The target is a type II toxin-antitoxin system VapC family toxin from Acidicapsa, or possibly one domain of it.

Target sequence: MKLLLDTNALLWMMNGSPQLSQRANAAIRSLSNEGFVSIGSIWEAAIKHRSGNLPQAATLLSDPRAVLANLNLTPLPLHLEHAKLAGLMTNSHKDPLNRMIAAQAILEGLTLVSADAIFDSMLVTRLW

Starting minibinder: SDKFYAYDILNDEAKSLGLKLELIKAKMYEKEDEYGRSVQALLVKVNGNYLVKAFVFDNGDEKISGSGPDDEEDIEESFEELYEEKKEEIEEN

This is the structural model for those sequences.
């Protein structure tokens, strides 16, 4: 499988948090799977960290490429078609980043690793 | 009509995105009780990807669940397991 982690899933994996489901943890760590993280999640983490709402992101933000590499995760760039598709989504969900992540998962054929059930009403496979 | 409401939810989104949703398989369970609960499970294909979805409705309120891996070899098993999981959930309550 090709996996796309949302921001919370990444942080919970980094910290060994029990909030990461056993199914998600097993999938991310499987050698048969490829794990990706949107560069939009780095943007989200930076915004929340600066405002004091995500102090645990400090390690990620100090060297995002090294942190992702140590977890065998590949940064996924944002392309023009990702932005276009995200903008066209019907807005049952107001968070622009969730729409961008969903668009990336649709267009790149990725399974979304997220605890957020809102994705179950979208055209993506959610693993949790 | 005979169409699944869960299919309409996904198809409306696909249409708004300019994508075509292909229905492969669907299954429904309606619990006979005062709460009007039901499960609608769908196996669909969109943009070259399989999706295994199950929607739980509770007195008209939508609840949503999806399954991970959509490997083509196991996709039918994934669909059946998700359906039975959600059916068992509403049977237990």
């Amino acid at each position: 499988m090709k996996l796309l982690l949302d921001t919370n899933a990444l942080l919970w994996m980094m910290n060994g948090s029990p909030q990461l489901s056993q199914r998600a943890n097993a999938a991310i760590r499987s050698l048969s799977n490829e794990g990706f993280v949107s560069i939009g999640s780095i943007w989200e983490a930076a915004i929340k960290h600066r405002s004091g709402n995500l102090p645990q992101a400090a390690t990620l933000l100090s060297d995002p490429r090294a942190v992702l590499a140590n977890l065998n995760l590949t940064p996924l760039p944002l392309h023009l078609e990702h932005a276009k598709l995200a903008g066209l989504m019907t807005n049952s969900h107001k968070d622009p980043l969730n729409r961008m992540i969903a668009a990336q998962a649709i267009l790149e054929g990725l399974t979304l690793v997220s605890a957020d059930a809102i994705f179950d009403s979208m055209l993506v496979t959610r693993l949790w | 009509s005979d169409k699944f409401y869960a299919y309409d939810i996904l198809n409306d989104e696909a249409k708004s995105l300019g994508l075509k949703l292909e229905l492969i398989k669907a299954k429904m369970y309606e619990k006979e009780d005062e709460y009007g609960r039901s499960v609608q499970a769908l196996l669909v294909k969109v943009n070259g990807n399989y999706l295994v979805k199950a929607f739980v409705f509770d007195n008209g309120d939508e609840k949503i669940s999806g399954s991970g891996p959509d490997d083509e070899e196991d996709i039918e098993e994934s669909f059946e397991e998700l359906y039975e999981e959600k059916k068992e959930e509403i049977e237990e309550n």

All structures and effects on binding described here are a prediction model's informed guesses, and none has been measured.

## Mutant 1: L17N

In the binder's first helix, L17 rests against the target's L85, L88 and M89. Changing it to asparagine puts the mutant behind in the prediction, and the model cannot place it reliably on the target. A small polar amide is probably a poor partner for three greasy side chains.

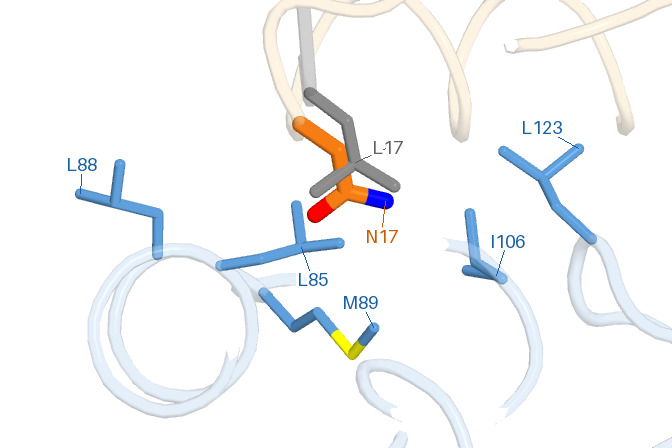
L17N near target L85, L88 and M89, with the old side chain in gray, the new one in orange and target residues in blue. Here and below, any dashes link polar atoms that lie close in one sampled model; the description keeps to bonds found in a majority of the models.

## Mutant 2: I64R

I64, on the binder's fourth strand, has no consistent contact with the target. With arginine there, predicted binding is essentially unchanged. The new side chain finds no lasting partner either, so its charge appears to go unused.

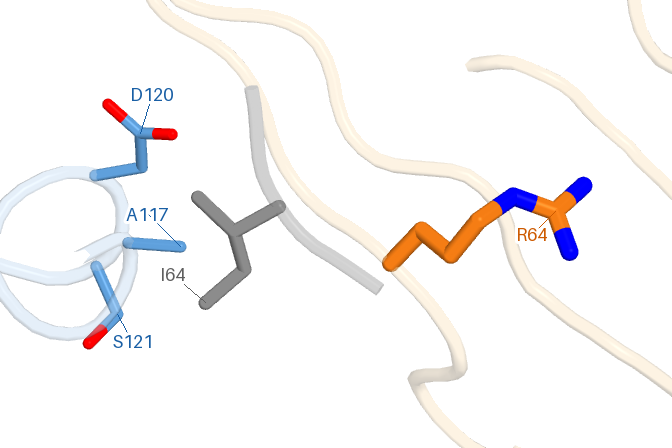
I64R with target A117, D120 and S121.

## Mutant 3: G66E

Further along that strand, G66 only grazes target D120. The glutamate mutant ranks level with the incumbent, still the starting design. It brings a negative charge close to D120, while binder L10 loses touch with target L123 and binder N47 loses its hydrogen bond to target I106. These look like costs, and the contacts do not explain why they fail to register.

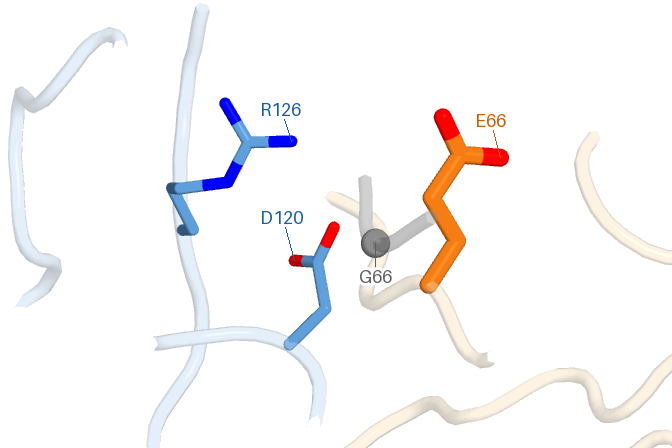
G66E with target D120 and R126.

## Mutant 4: K53N, S67W, D71L

K53, on the binder's third strand, hydrogen bonds to the backbone of target D120, M122 and V124. In a binder loop, S67 brushes target T125 and R126, and D71 brushes target M1. Mutating all three ranks far lower and leaves the binding mode uncertain. Lost hydrogen bonds or two new hydrophobic groups in the loop could be responsible, but their effects cannot be separated.

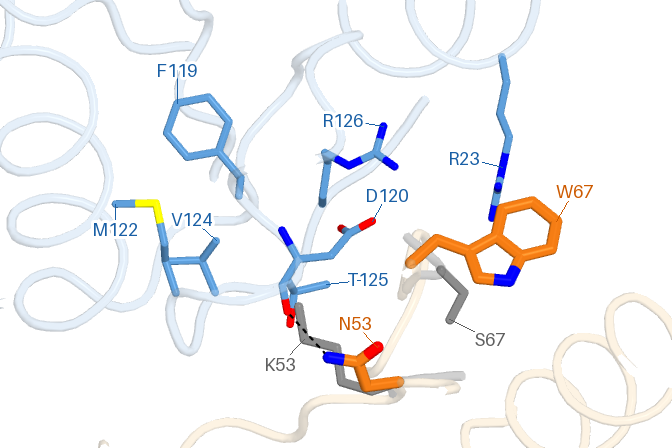
K53N and S67W with target R23, D120, M122, V124 and T125.

## Mutant 5: K53E

This time K53, with its three backbone partners, is mutated alone, and its charge is reversed. Predicted binding holds about steady. E53 merely skims target D120 and V124, and binder L10 leaves target L123, but other contacts appear: binder L19 meets target I106, and the backbones of binder Y50 and G68 hydrogen bond to target T125 and R23, respectively. These may compensate, so the lysine seems less essential than it looks.

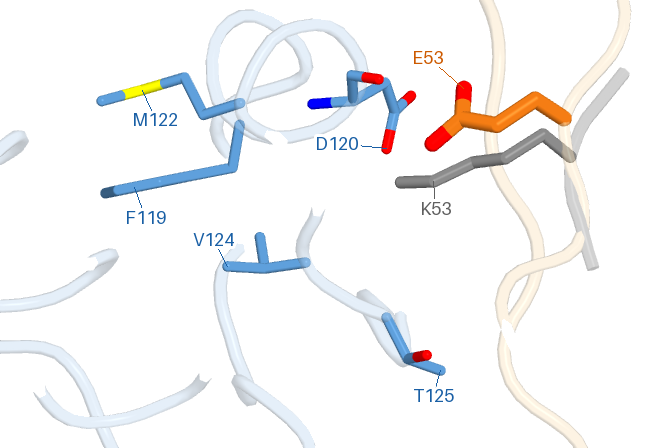
K53E with target D120, M122 and V124.

## Mutant 6: L17M

Methionine now replaces the binder leucine that lies against target L85, L88 and M89. The mutant comes out ahead in the prediction and becomes the incumbent. M17 keeps all three partners and also reaches target I106 and L123, while binder S16 gains a hydrogen bond to the backbone of target L88. A longer, flexible hydrophobic chain probably fills this patch more fully, which also fits asparagine's poor showing.

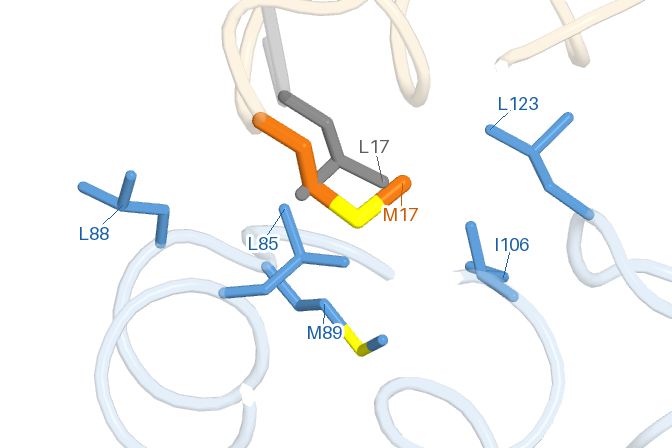
L17M with target L85, L88, M89, I106 and L123.

## Mutant 7: L51V

From the binder's third strand, L51 contacts target L123 and V124. Predicted binding is reduced with valine, so the leucine stays. V51 still meets L123 but no longer reaches V124. Although both residues are hydrophobic, valine is one carbon shorter and likely leaves a gap.

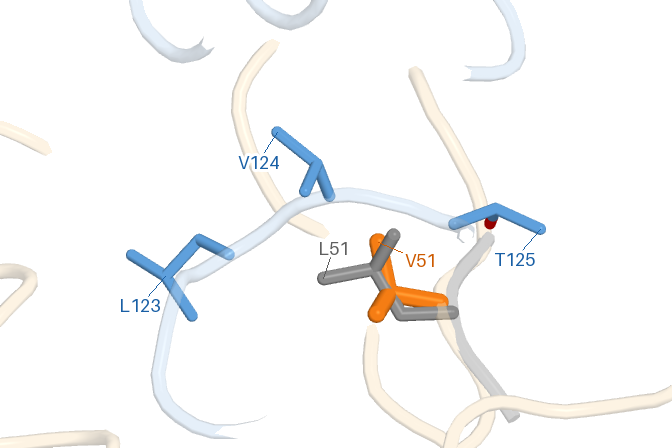
L51V with target L123, V124 and T125.

## Mutant 8: D70N

The binder's loop residue D70 sits against target T125 and hydrogen bonds to it. Swapping the acid for its amide makes no real difference to the ranking. N70 preserves both interactions, suggesting that this contact does not need a negative charge.

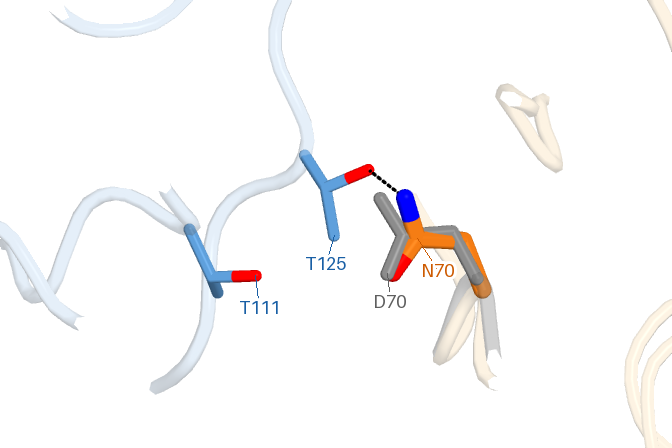
D70N with target T111 and T125.

## Mutant 9: S16I, K53L, G66M

Three binder positions turn hydrophobic. S16 touches target T90 and bonds to the L88 backbone, K53 bonds to the backbone of target D120, M122 and V124, and G66 lies just within reach of D120. The mutant falls far behind in the prediction, with no dependable placement on the target. Greasy side chains may be unwelcome beside these polar groups, though no single mutation can be blamed.

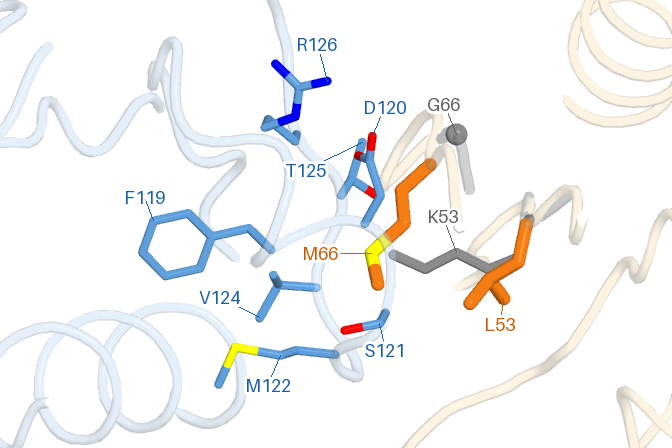
K53L and G66M, laid onto the incumbent's pose, with target D120, M122 and V124.

## Mutant 10: S65Q, S67A, D70E

In the incumbent, S65 on the fourth strand leans on target D120, S67 bonds to D120 and touches target R126, and D70 bonds to target T125. The triple mutant ranks about the same. Only glancing contacts remain: Q65 with D120, A67 with T125, and E70 with target M1 and R23. Binder V46 also loses target L123. The original polar contacts apparently contribute little overall.

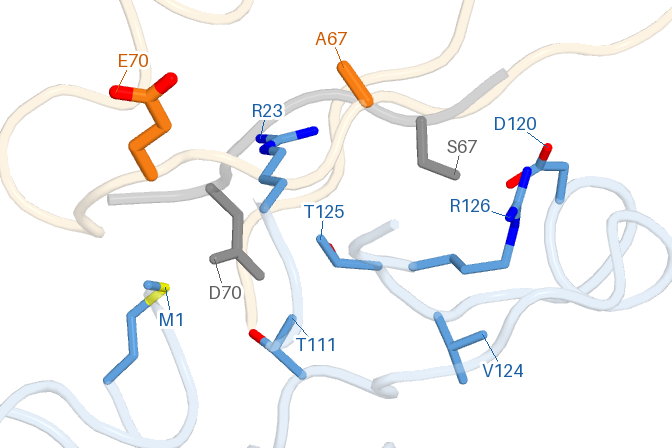
S67A and D70E with target M1, R23, D120, T125 and R126.

## Mutant 11: G68P

G68, in the same binder loop, makes only faint contact with target T125. Proline improves predicted binding, and the mutation is carried forward alongside L17M. Its ring settles against target R23 and L127, supplying nonpolar surface that glycine lacks. Proline also restricts the backbone, which may help hold the loop in a useful shape.

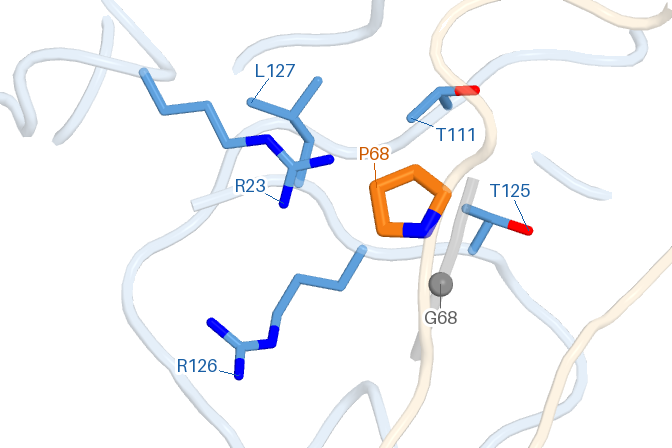
G68P with target R23, T125 and L127.

## Mutant 12: S16A, N47Y, S67A

At this stage binder S16 touches target T90, and S67 has no regular partner. N47, in another binder loop, contacts target I106 and bonds to its backbone. The mutant ranks higher, and all three mutations join the incumbent. Y47 gives up the hydrogen bond but lies across target I106 and L107, while A16 skims target L88 and T90 and A67 stays clear. An aromatic ring covering two hydrophobic residues is a plausible source of the gain, but it is not tested alone.

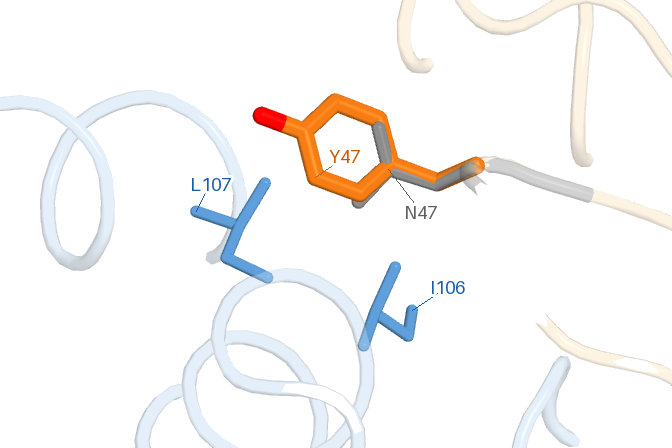
N47Y with target I106 and L107.

## Mutant 13: E13V, L19E, L51F

E13, in the binder's first helix, hydrogen bonds to both the side chain and backbone of target T90 and also touches target L123. Binder L19, in a loop, meets target L85, and L51 covers target L123, V124 and T125. Predicted binding drops sharply, and the model finds no convincing arrangement. Each mutation is a suspect: valine cannot make the side-chain hydrogen bonds, glutamate puts charge beside a leucine, and phenylalanine may crowd its site.

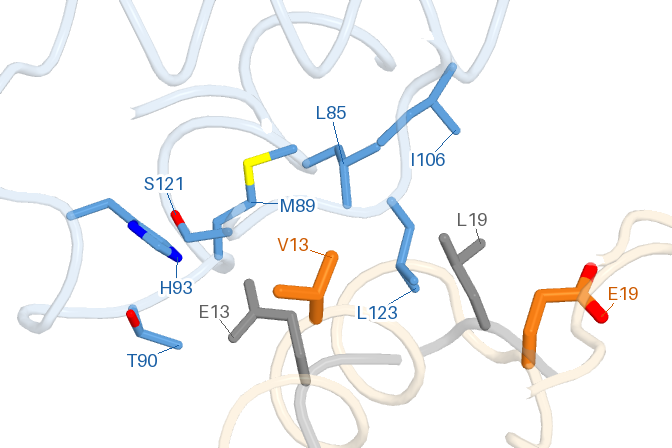
E13V and L19E with target L85, T90 and L123.

## Mutant 14: E13S, M17Y, S65N

Here the binder's E13, bonded to target T90, changes along with M17, which contacts target L85, L88, M89 and L123, and S65, which grazes target D120. The result ranks far lower. Y17 retains all four partners, but S13 loses T90 and only skims L123, and N65 makes no consistent contact. The missing T90 bonds are a likely cost, although tyrosine may also fit less well than methionine.

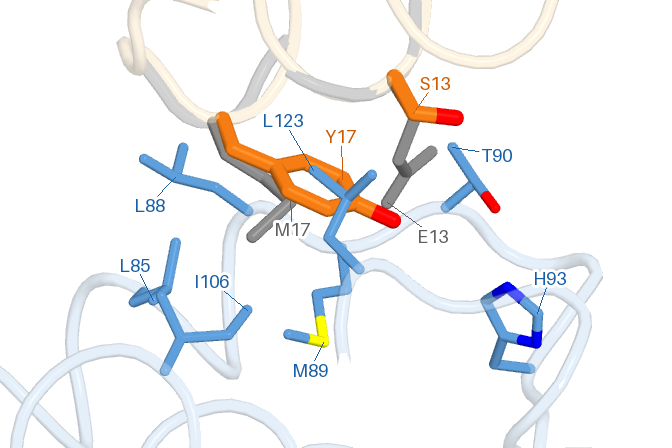
M17Y and E13S with target L85, L88, M89, T90 and L123.

## Mutant 15: E13Y

Now the binder's E13 is mutated alone, replacing the side chain that bonds to target T90 and touches L123. Tyrosine comes out behind in the prediction. It keeps the L123 contact but loses T90 altogether. Together with the valine and serine mutants, this suggests that glutamate's reach and hydrogen bonding matter more here than nonpolar bulk.

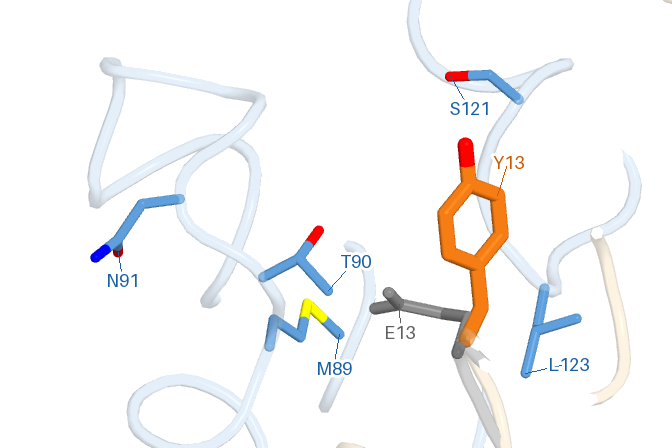
E13Y with target T90 and L123.

## Mutant 16: L51W, I64M, S65Q

Binder L51 lies against target L123, V124 and T125, I64 now contacts target D120 and S121, and S65 brushes D120. With all three mutated, predicted binding is greatly reduced and the binder's position becomes uncertain. Since S65Q was tolerated in an earlier combination, an oversized tryptophan is a reasonable suspect, though I64M cannot be excluded.

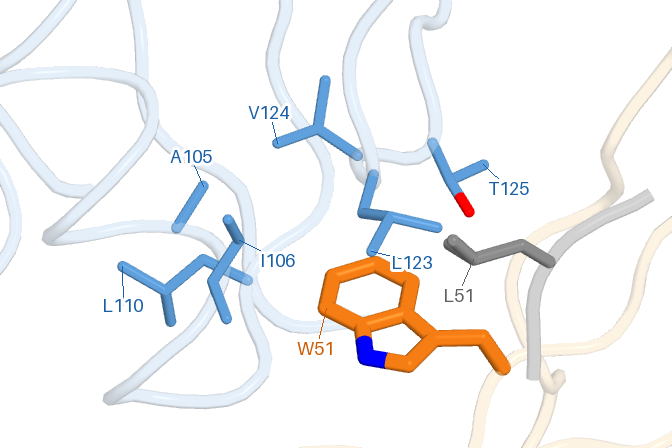
L51W with target I106, L123, V124 and T125.

## Mutant 17: S65Y

The binder's S65, only lightly in touch with target D120, becomes tyrosine. The ranking hardly moves, and the incumbent stays. Y65 touches D120 just as lightly, so this position seems to have room for a ring but little to offer it.

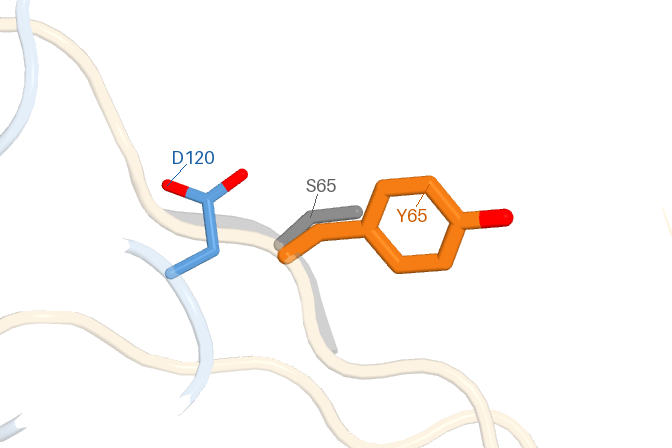
S65Y with target D120.

## What this target wants

The best design is mutant 12, which carries S16A, L17M, N47Y, S67A and G68P. It ranks far above the start, and its interface is predicted with confidence.

Final sequence: SDKFYAYDILNDEAKAMGLKLELIKAKMYEKEDEYGRSVQALLVKVYGNYLVKAFVFDNGDEKISGAPPDDEEDIEESFEELYEEKKEEIEEN

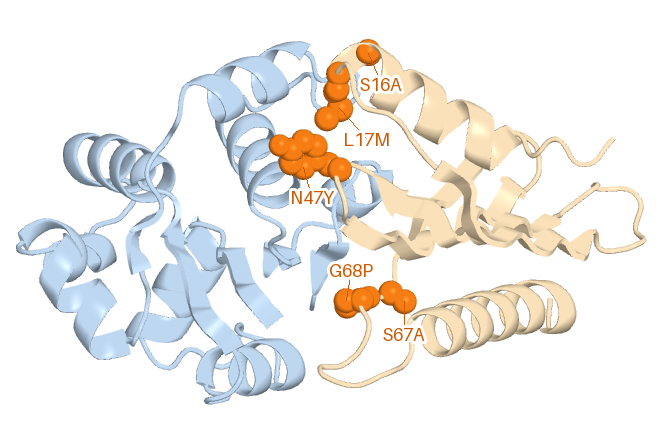
The final complex, with the target in pale blue, the binder in pale orange and the side chains that differ from the start as orange spheres.

The predictions favor well-fitted hydrophobic contact around target L85, L88, M89 and L123. Binder position 17 does best with flexible methionine, while L10, L19 and V46 add nonpolar contacts nearby. Position 51, over target L123 to T125, favors leucine: valine falls short, and aromatic rings appear only in combinations that rank far lower. Proline at 68 adds contact with target R23 and L127, and tyrosine at 47 covers target I106 and L107, though it shares its credit with two alanines.

Among polar contacts, the best supported is binder E13 with target T90, since every mutant lacking that glutamate ranks lower. Binder N49 and K53 bond to the target's backbone and D71 to target S32, but N49 is untested, D71 is never changed alone, and K53 can become glutamate at little predicted cost. Binder positions 64 to 66 and 70 each tolerate a single substitution without gaining from it.

The changes to avoid, going by these predictions, are a small polar residue at 17, a shorter side chain at 51 and the loss of E13. Combinations that put several large or greasy side chains beside polar parts of the target also deserve caution.